# Antibody design against a GFA family protein

The target is a GFA family protein from Betaproteobacteria, possibly just one domain of it. The modelled site spans several strands, adjoining loops and a little helix.

Target sequence: MIRGSCLCGQVRYEITGPLRGALNCHCSMCRKAHGAAFRSRASVKASDFRWTQGAELVTFYESSPGNHRGFCRVCGSPLLSRFDFEPSFYGLPLGALDDDPGIKPKRHVFVA

Starting antibody Fv: VH: QVQLQHSGGGLEQPGGSLRISCAASGFTFDLYLISWVRQAPGKGLQWVSTIKGDDGKTHYADSVRGRFTVSRDTSKNMVYLQMNSLRVEDTALYYCVKTYEGEAFWGQGTLVTVSS VL: DIQMTQSPATLSVSPGETVTLSCRASQSVEFGFAWYRHKAGQAPMILVSGLDPDYSGAPARFSGSGYGTEFTLTITSLQSEDFAVYYCLQRRSPPRTFGQGTKVEVK

Here is the predicted structure of the unmutated complex.
């Protein structure tokens, strides 16, 4: 079980299945959404994810059609991406994890 | 295992209408997609339309937008493709495809023939 | 609609060879791509997904790469069942669109 939370601690979640597809994304939207040089992220099945606290504090911003970026509206921490084109998977920024996922992304992707 | 059973199909004239359907069984989660994919004789695969299982949001290929309507009846686990203003180029084997958690489940397809 | 363009259109090769197939999207699809193998008379089979690059539901000889507009499928040590038509698919921007296909045939 892997836990995650926002900076202020009011939003929390649990992951009960494996993370997959770890990578670092350097696209401009990932950089802006995270205030960082890249977004470290992995995918998880929606059925392996659950909010344990504060789900009502999560705001989703549609950064491009069908891509919904969730963040804590109190502290601004990015928490989750949802996809209309693949609703059974979520994207997770690795920086929100409270437990060691046992993986580190080696691959970097760049946008044009 | 997920079973996708087709019904409908057949022969129609250009300008005519036809409805094909797909019964989906064996799955209760609502975070899936149901799609119609077609393959014309001697041609490749073409994604025709998609409907989301949770909210019913739909999308269409440009070649069918305005003529085809995908819909669902969740009480019967049915997905429909209403095909209006049919053209000869709509002749194809039409597959119902369910995608969920990285997997795709394909029906056997139903043949739609449009000819004068 | 996003156009997916595959190359080559046809590839004639011998069993046991390694091949690389290419696909280009008309605009960025990020990691929203997949590769399918389609043998006549069988359902298409997903081989590679950009959302799940560690996907293990297909034989290990299939590997894919790419992000944005350029994607590849590599098949090592071709088996008899690999002589088929291969499609790339984008699913990032509705509607989903297939490439035109690459036929891999025995030389």
């Amino acid at each position: 079980m892997i836990r995650g939370s926002c900076l202020c601690g009011q939003v929390r979640y649990e992951i009960t299945g494996p993370l997959r597809g770890a990578l670092n994304c350097h696209c401009s939207m990932c950089r802006k959404a995270h205030g960082a040089a890249f977004r470290s992220r992995a995918s998880v099945k929606a059925s392996d994810f659950r909010w344990t606290q504060g789900a009502e504090l999560v705001t989703f911003y549609e950064s491009s059609p069908g891509n919904h970026r969730g963040f804590c509206r109190v502290c601004g921490s990015p928490l989750l991406s949802r996809f209309d084109f693949e609703p059974s998977f979520y994207g997770l920024p690795l920086g929100a994890l409270d437990d060691d996922p046992g993986i580190k992304p080696k691959r970097h992707v760049f946008v044009a | 295992q997920v079973q996708l059973q087709h019904s409908g199909g057949g022969l129609e004239q250009p300008g005519g209408s036809l409805r094909i359907s797909c019964a989906a069984s064996g799955f209760t989660f609502d975070l899936y997609l149901i799609s119609w994919v077609r393959q014309a004789p001697g041609k490749g695969l073409q994604w025709v339309s998609t409907i989301k299982g949770d909210d019913g949001k739909t999308h269409y290929a440009d070649s069918v937008r305005g003529r085809f309507t995908v819909s669902r009846d969740t009480s019967k686990n049915m997905v429909y493709l209403q095909m209006n203003s049919l053209r000869v180029e709509d002749t194809a084997l039409y597959y119902c495809v369910k995608t969920y958690e990285g997997e795709a489940f394909w029906g056997q397809g139903t043949l739609v023939t449009v000819s004068s | 609609d996003i156009q997916m363009t595959q190359s080559p259109a046809t590839l004639s090769v011998s069993p046991g060879e390694t091949v690389t197939l290419s696909c280009r999207a008309s605009q960025s699809v990020e990691f929203g791509f997949a590769w399918y193998r389609h043998k006549a008379g069988q359902a298409p089979m997903i081989l590679v997904s950009g959302l799940d690059p560690d996907y293990s539901g297909a034989p290990a000889r299939f590997s894919g790469s790419g992000y944005g507009t350029e994607f590849t499928l590599t098949i090592t040590s071709l088996q008899s069942e690999d002589f088929a038509v291969y499609y790339c698919l984008q699913r990032r921007s509705p509607p989903r669109t297939f490439g035109q296909g690459t036929k891999v045939e025995v030389k």

All structures and outcomes here are predictions, with no affinity measurements behind them. H: and L: mark the antibody's heavy and light chains, and unprefixed residues belong to the target. Numbering is sequential along each chain. Each candidate is built on and compared with the working design, the best so far.

1. What does H:L33M do in CDR-H1? It is predicted to be tolerated, with no real gain, so the starting design stays. Leucine rests against P87, and the longer methionine also reaches F85. Salt bridges from H:K57 to D84 and L:R96 to E86 disappear, perhaps offsetting that contact.

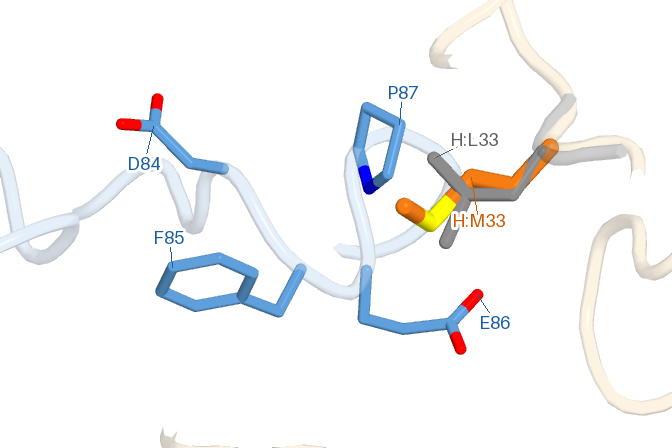
H:L33M is shown with target D84, F85, E86 and P87, the old side chain gray, the new one orange and target residues blue. Only one of the repeated predictions is pictured each time, with dashes for its possible hydrogen bonds; only those that persist from model to model count as bonds in the text.

2. How does H:G102F fare in CDR-H3? Predicted affinity falls, and glycine stays. Glycine only grazes E86 and F89, but with phenylalanine the complex cannot be modelled reliably. The loop may depend on glycine's compactness or backbone freedom.

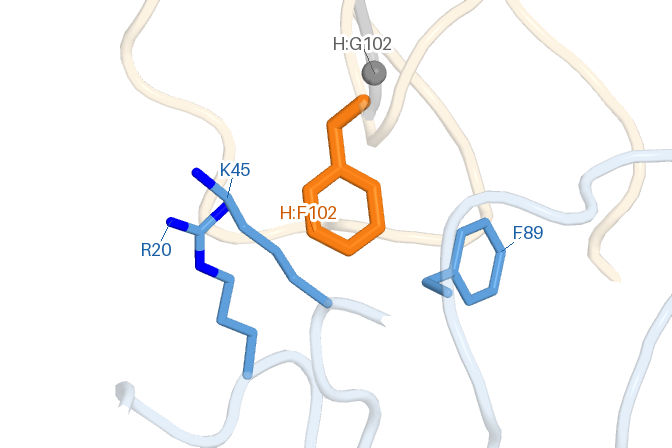
H:G102F is shown with target R20, K45 and F89.

3. What comes of H:L31Y + L:L51S, in CDR-H1 and CDR-L2? The pair is inferior by the score and is dropped. H:Y31 trades leucine's contact with P87 for A46 and S88, while L:S51 still meets E86. H:E101 gains a salt bridge to K45, but CDR-L2 loses packing against R20 and G21. Neither replacement can be blamed individually.

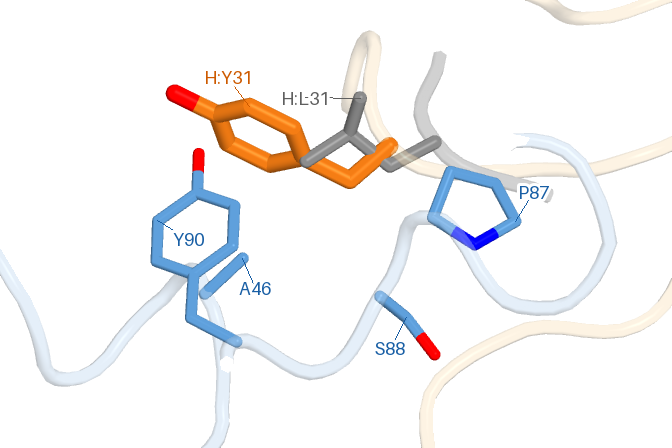
H:L31Y is shown with target A46, P87, S88 and Y90.

4. What about H:L33T + L:D52G, in the same loops? This candidate is predicted to weaken binding and is set aside. Threonine gives up the P87 contact, and glycine removes aspartate's packing and salt bridge with R20. The antibody shifts, and H:K52 and H:K57 both release D84. The smaller residues may leave it poorly anchored.

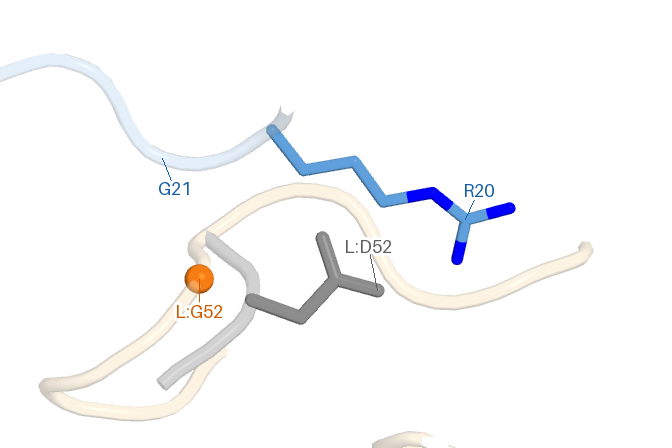
L:D52G is shown with target R20 and G21.

5. Does H:F29V in CDR-H1 matter? It is predicted to be damaging and is not kept. Phenylalanine has no consistent target contact, yet valine leaves the pose uncertain. Contacts do not explain this, though the ring may support the loop from within.

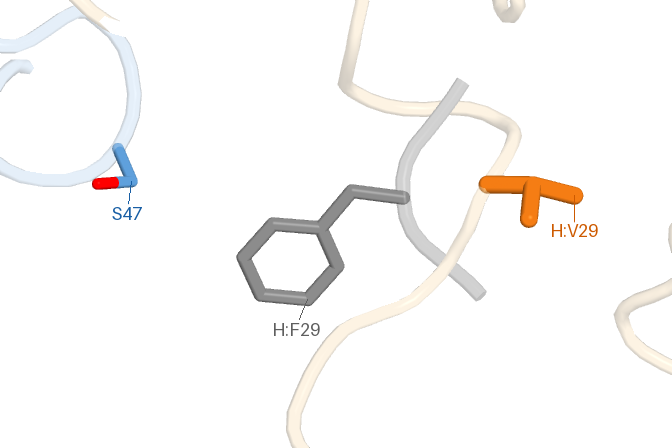
H:F29V is shown with target S47.

6. How does L:P53A + L:R92L, in CDR-L2 and CDR-L3, compare? Predicted affinity is about level, and the working design stands. Alanine loses proline's contact with G21, while leucine lies against F85 as arginine did. Elsewhere, packing on F83 and F85 increases and the bridge from L:R96 to E86 goes, so the changes may balance.

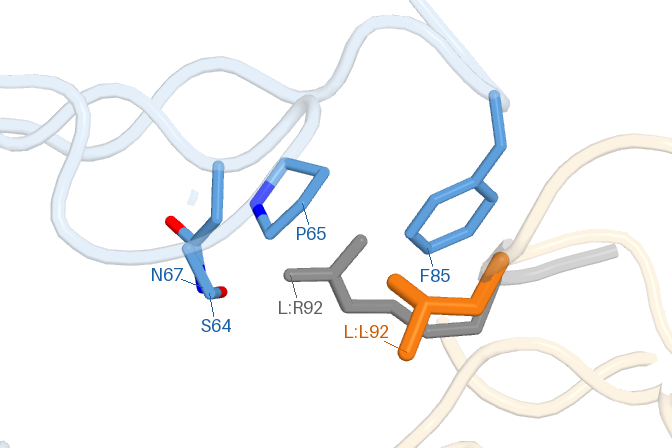
L:R92L is shown with target S64, P65, N67 and F85.

7. What follows from H:K52R + H:G102L, in CDR-H2 and CDR-H3? Predicted affinity falls sharply, and both are discarded. Lysine formed a salt bridge with D84, but no dependable pose emerges to show whether arginine can. The result echoes H:G102F, although either replacement could contribute.

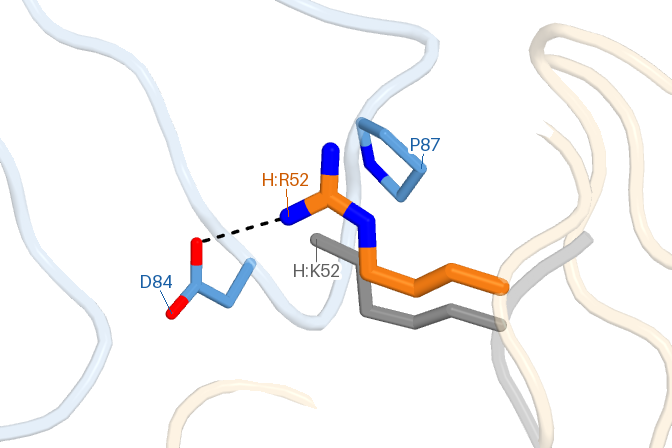
H:K52R is shown with target D84 and P87.

8. What happens with L:R91Y in CDR-L3? It is predicted to be advantageous and enters the working design. Arginine's salt bridge with E86 gives way to tyrosine lying against F85. Aromatic packing appears to be worth more here than the charge pair, which must compete with water.

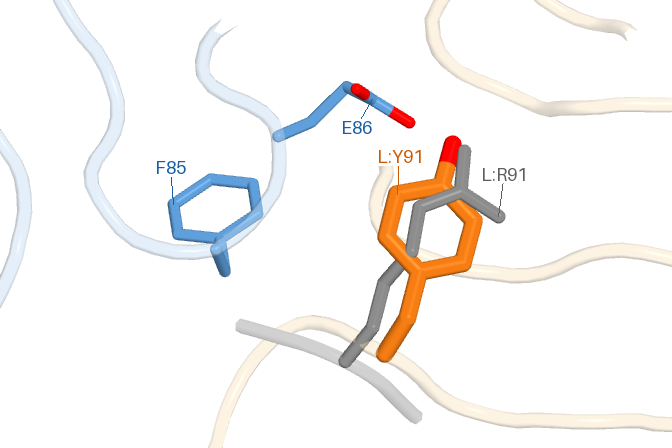
L:R91Y is shown with target F85 and E86.

9. How does H:L31H + H:K52N, in CDR-H1 and CDR-H2, turn out? The pair is predicted to be tolerated but brings no gain and is not adopted. Histidine exchanges leucine's packing at P87 and S88 for contact with A46 and a backbone hydrogen bond to S88. Asparagine loses lysine's hydrogen bond and salt bridge to D84, which suggests these are dispensable, at least in this combination.

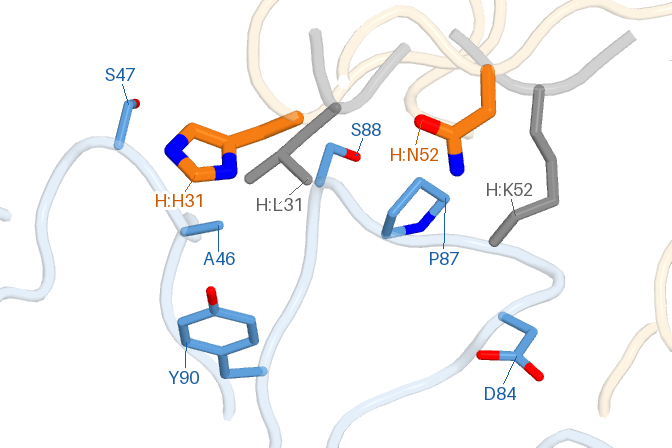
H:L31H + H:K52N is shown with target A46, S47, D84, P87, S88 and Y90.

10. What is the effect of H:G102Q + L:Y91K, in the two CDR3 loops? It is predicted to weaken binding, so neither is retained. Glutamine presses against F89, which glycine only brushed. Lysine keeps tyrosine's F85 contact and adds a salt bridge to E86. Losing the glycine, the ring or both may outweigh these additions.

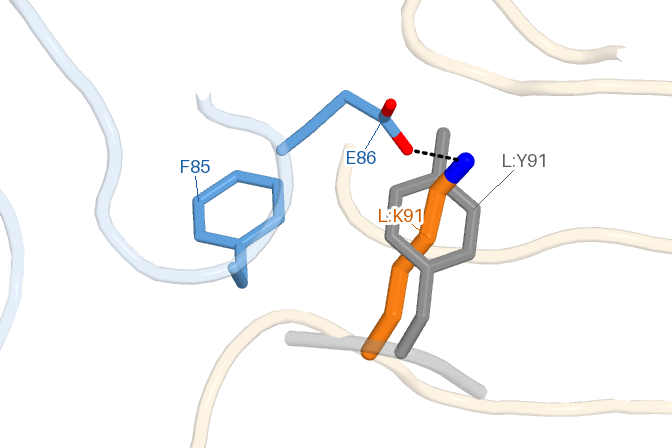
L:Y91K is shown with target F85 and E86.

11. And H:G102A on its own? It is predicted to be severely damaging, and glycine remains. Alanine skims F89 just as glycine does, yet H:L31 and H:L33 leave P87 and H:K52 loses its bridge to D84. Since even a methyl group is costly, the loop may need a backbone shape that glycine adopts most easily.

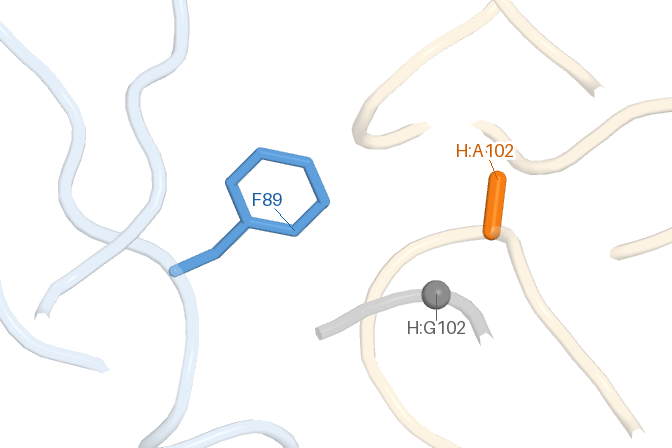
H:G102A is shown with target F89.

12. What does L:L51F + L:D54E do in CDR-L2? Predicted affinity rises, and both join the working design. Leucine touched E86 and made a backbone hydrogen bond to S43, whereas phenylalanine nestles among F83, F85, E86 and F89. Glutamate loses aspartate's contacts with R20 and G21 in this model. Filling the aromatic patch is a plausible explanation, but neither replacement is tested alone.

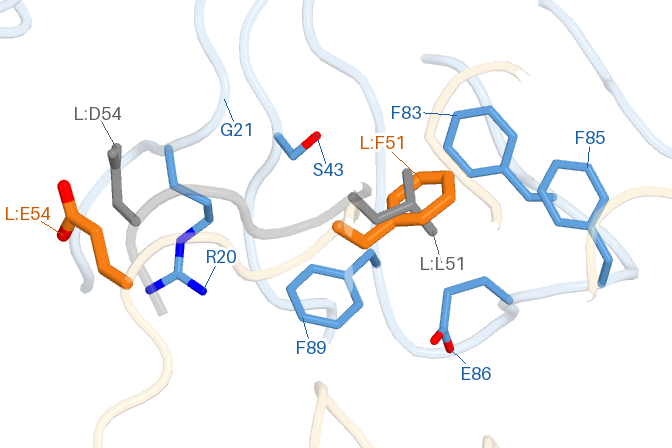
L:L51F + L:D54E is shown with target R20, G21, S43, F83, F85, E86 and F89.

13. Where does H:L33I + H:Y100G, in CDR-H1 and CDR-H3, lead? It is superior by the score and becomes the working design. Isoleucine preserves the P87 contact, while glycine gives up tyrosine's packing against S88. Elsewhere, H:K52 gains a hydrogen bond to the D84 backbone and L:E54 meets R20. Removing the ring may let the loops settle better, though the credit cannot be divided.

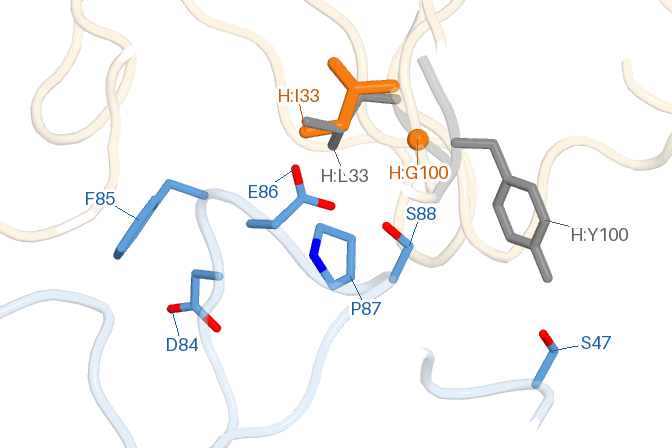
H:L33I + H:Y100G is shown with target S47, D84, F85, E86, P87 and S88.

14. How does L:F51Y + L:Y91D, in CDR-L2 and CDR-L3, perform? It is far inferior by the score and is rejected. L:Y51 retains phenylalanine's contacts except with F85. L:D91 loses the ring's packing against F85 and E86 and puts a negative charge beside E86. Repulsion and lost packing probably both matter.

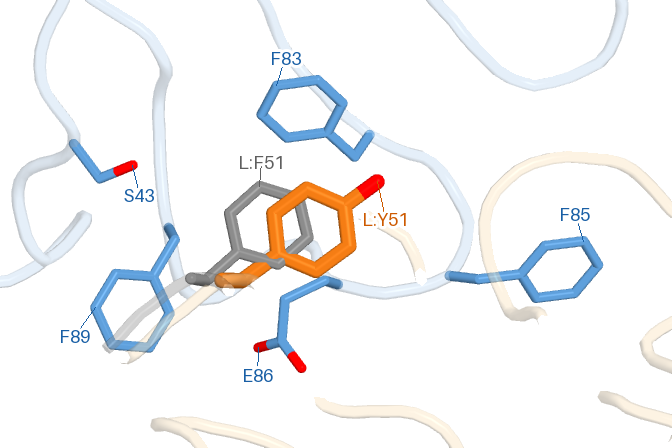
L:F51Y is shown with target S43, F83, F85, E86 and F89.

15. What results from L:G32E + L:Y91M, in CDR-L1 and CDR-L3? Predicted affinity falls steeply, leaving the working design unchanged. Glycine lightly touched F85, whereas glutamate lies against hydrophobic F83, an awkward neighbor for a charge. Methionine makes only faint contact with F85, where tyrosine sat firmly, and L:F51 loses F85 too. Either replacement could be disturbing the aromatic cluster.

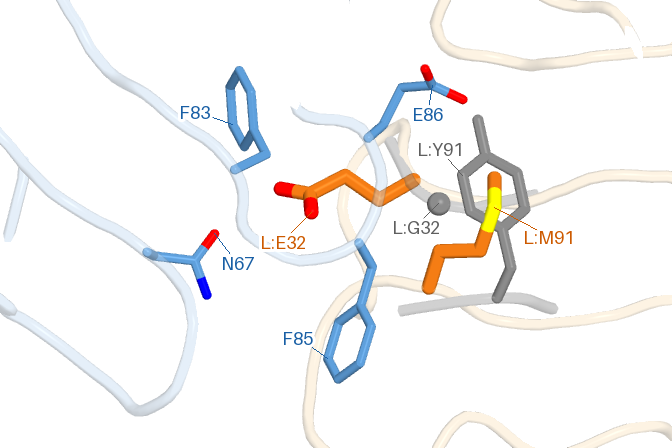
L:G32E + L:Y91M is shown with target N67, F83, F85 and E86.

The best design overall is candidate 13, carrying H:L33I + H:Y100G + L:L51F + L:D54E + L:R91Y. It is far superior to the start by the score, and its interface is predicted with confidence.

Final antibody Fv: VH: QVQLQHSGGGLEQPGGSLRISCAASGFTFDLYIISWVRQAPGKGLQWVSTIKGDDGKTHYADSVRGRFTVSRDTSKNMVYLQMNSLRVEDTALYYCVKTGEGEAFWGQGTLVTVSS VL: DIQMTQSPATLSVSPGETVTLSCRASQSVEFGFAWYRHKAGQAPMILVSGFDPEYSGAPARFSGSGYGTEFTLTITSLQSEDFAVYYCLQYRSPPRTFGQGTKVEVK

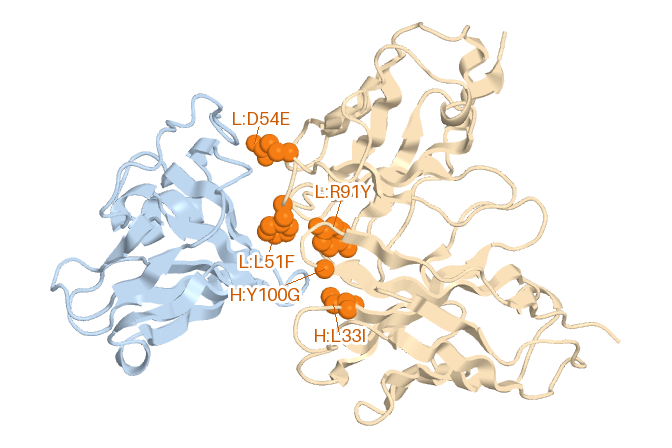
The final complex is shown with the target pale blue, the binder pale orange and side chains that differ from the start as orange spheres.

The predictions favor aromatic packing around target F83, F85, E86 and F89, supplied by L:F51 and L:Y91, with an aliphatic residue at H:33 against P87. Around this center, the favored design has acidic L:D52 and L:E54 at R20, and H:E101 against K45 with hydrogen bonds to S47 and S88. Further rings cover L23 and R41 (L:F31) and V109 and F110 (framework L:Y67).

The predictions also favor keeping H:G102 and H:F29, despite their scant target contact, and accept glycine at H:100. They argue against any side chain at H:102 and, less certainly because these were paired replacements, against acids at L:91 or L:32 and shrinking H:33 and L:52 together. An extra salt bridge alone is no assurance of better predicted binding.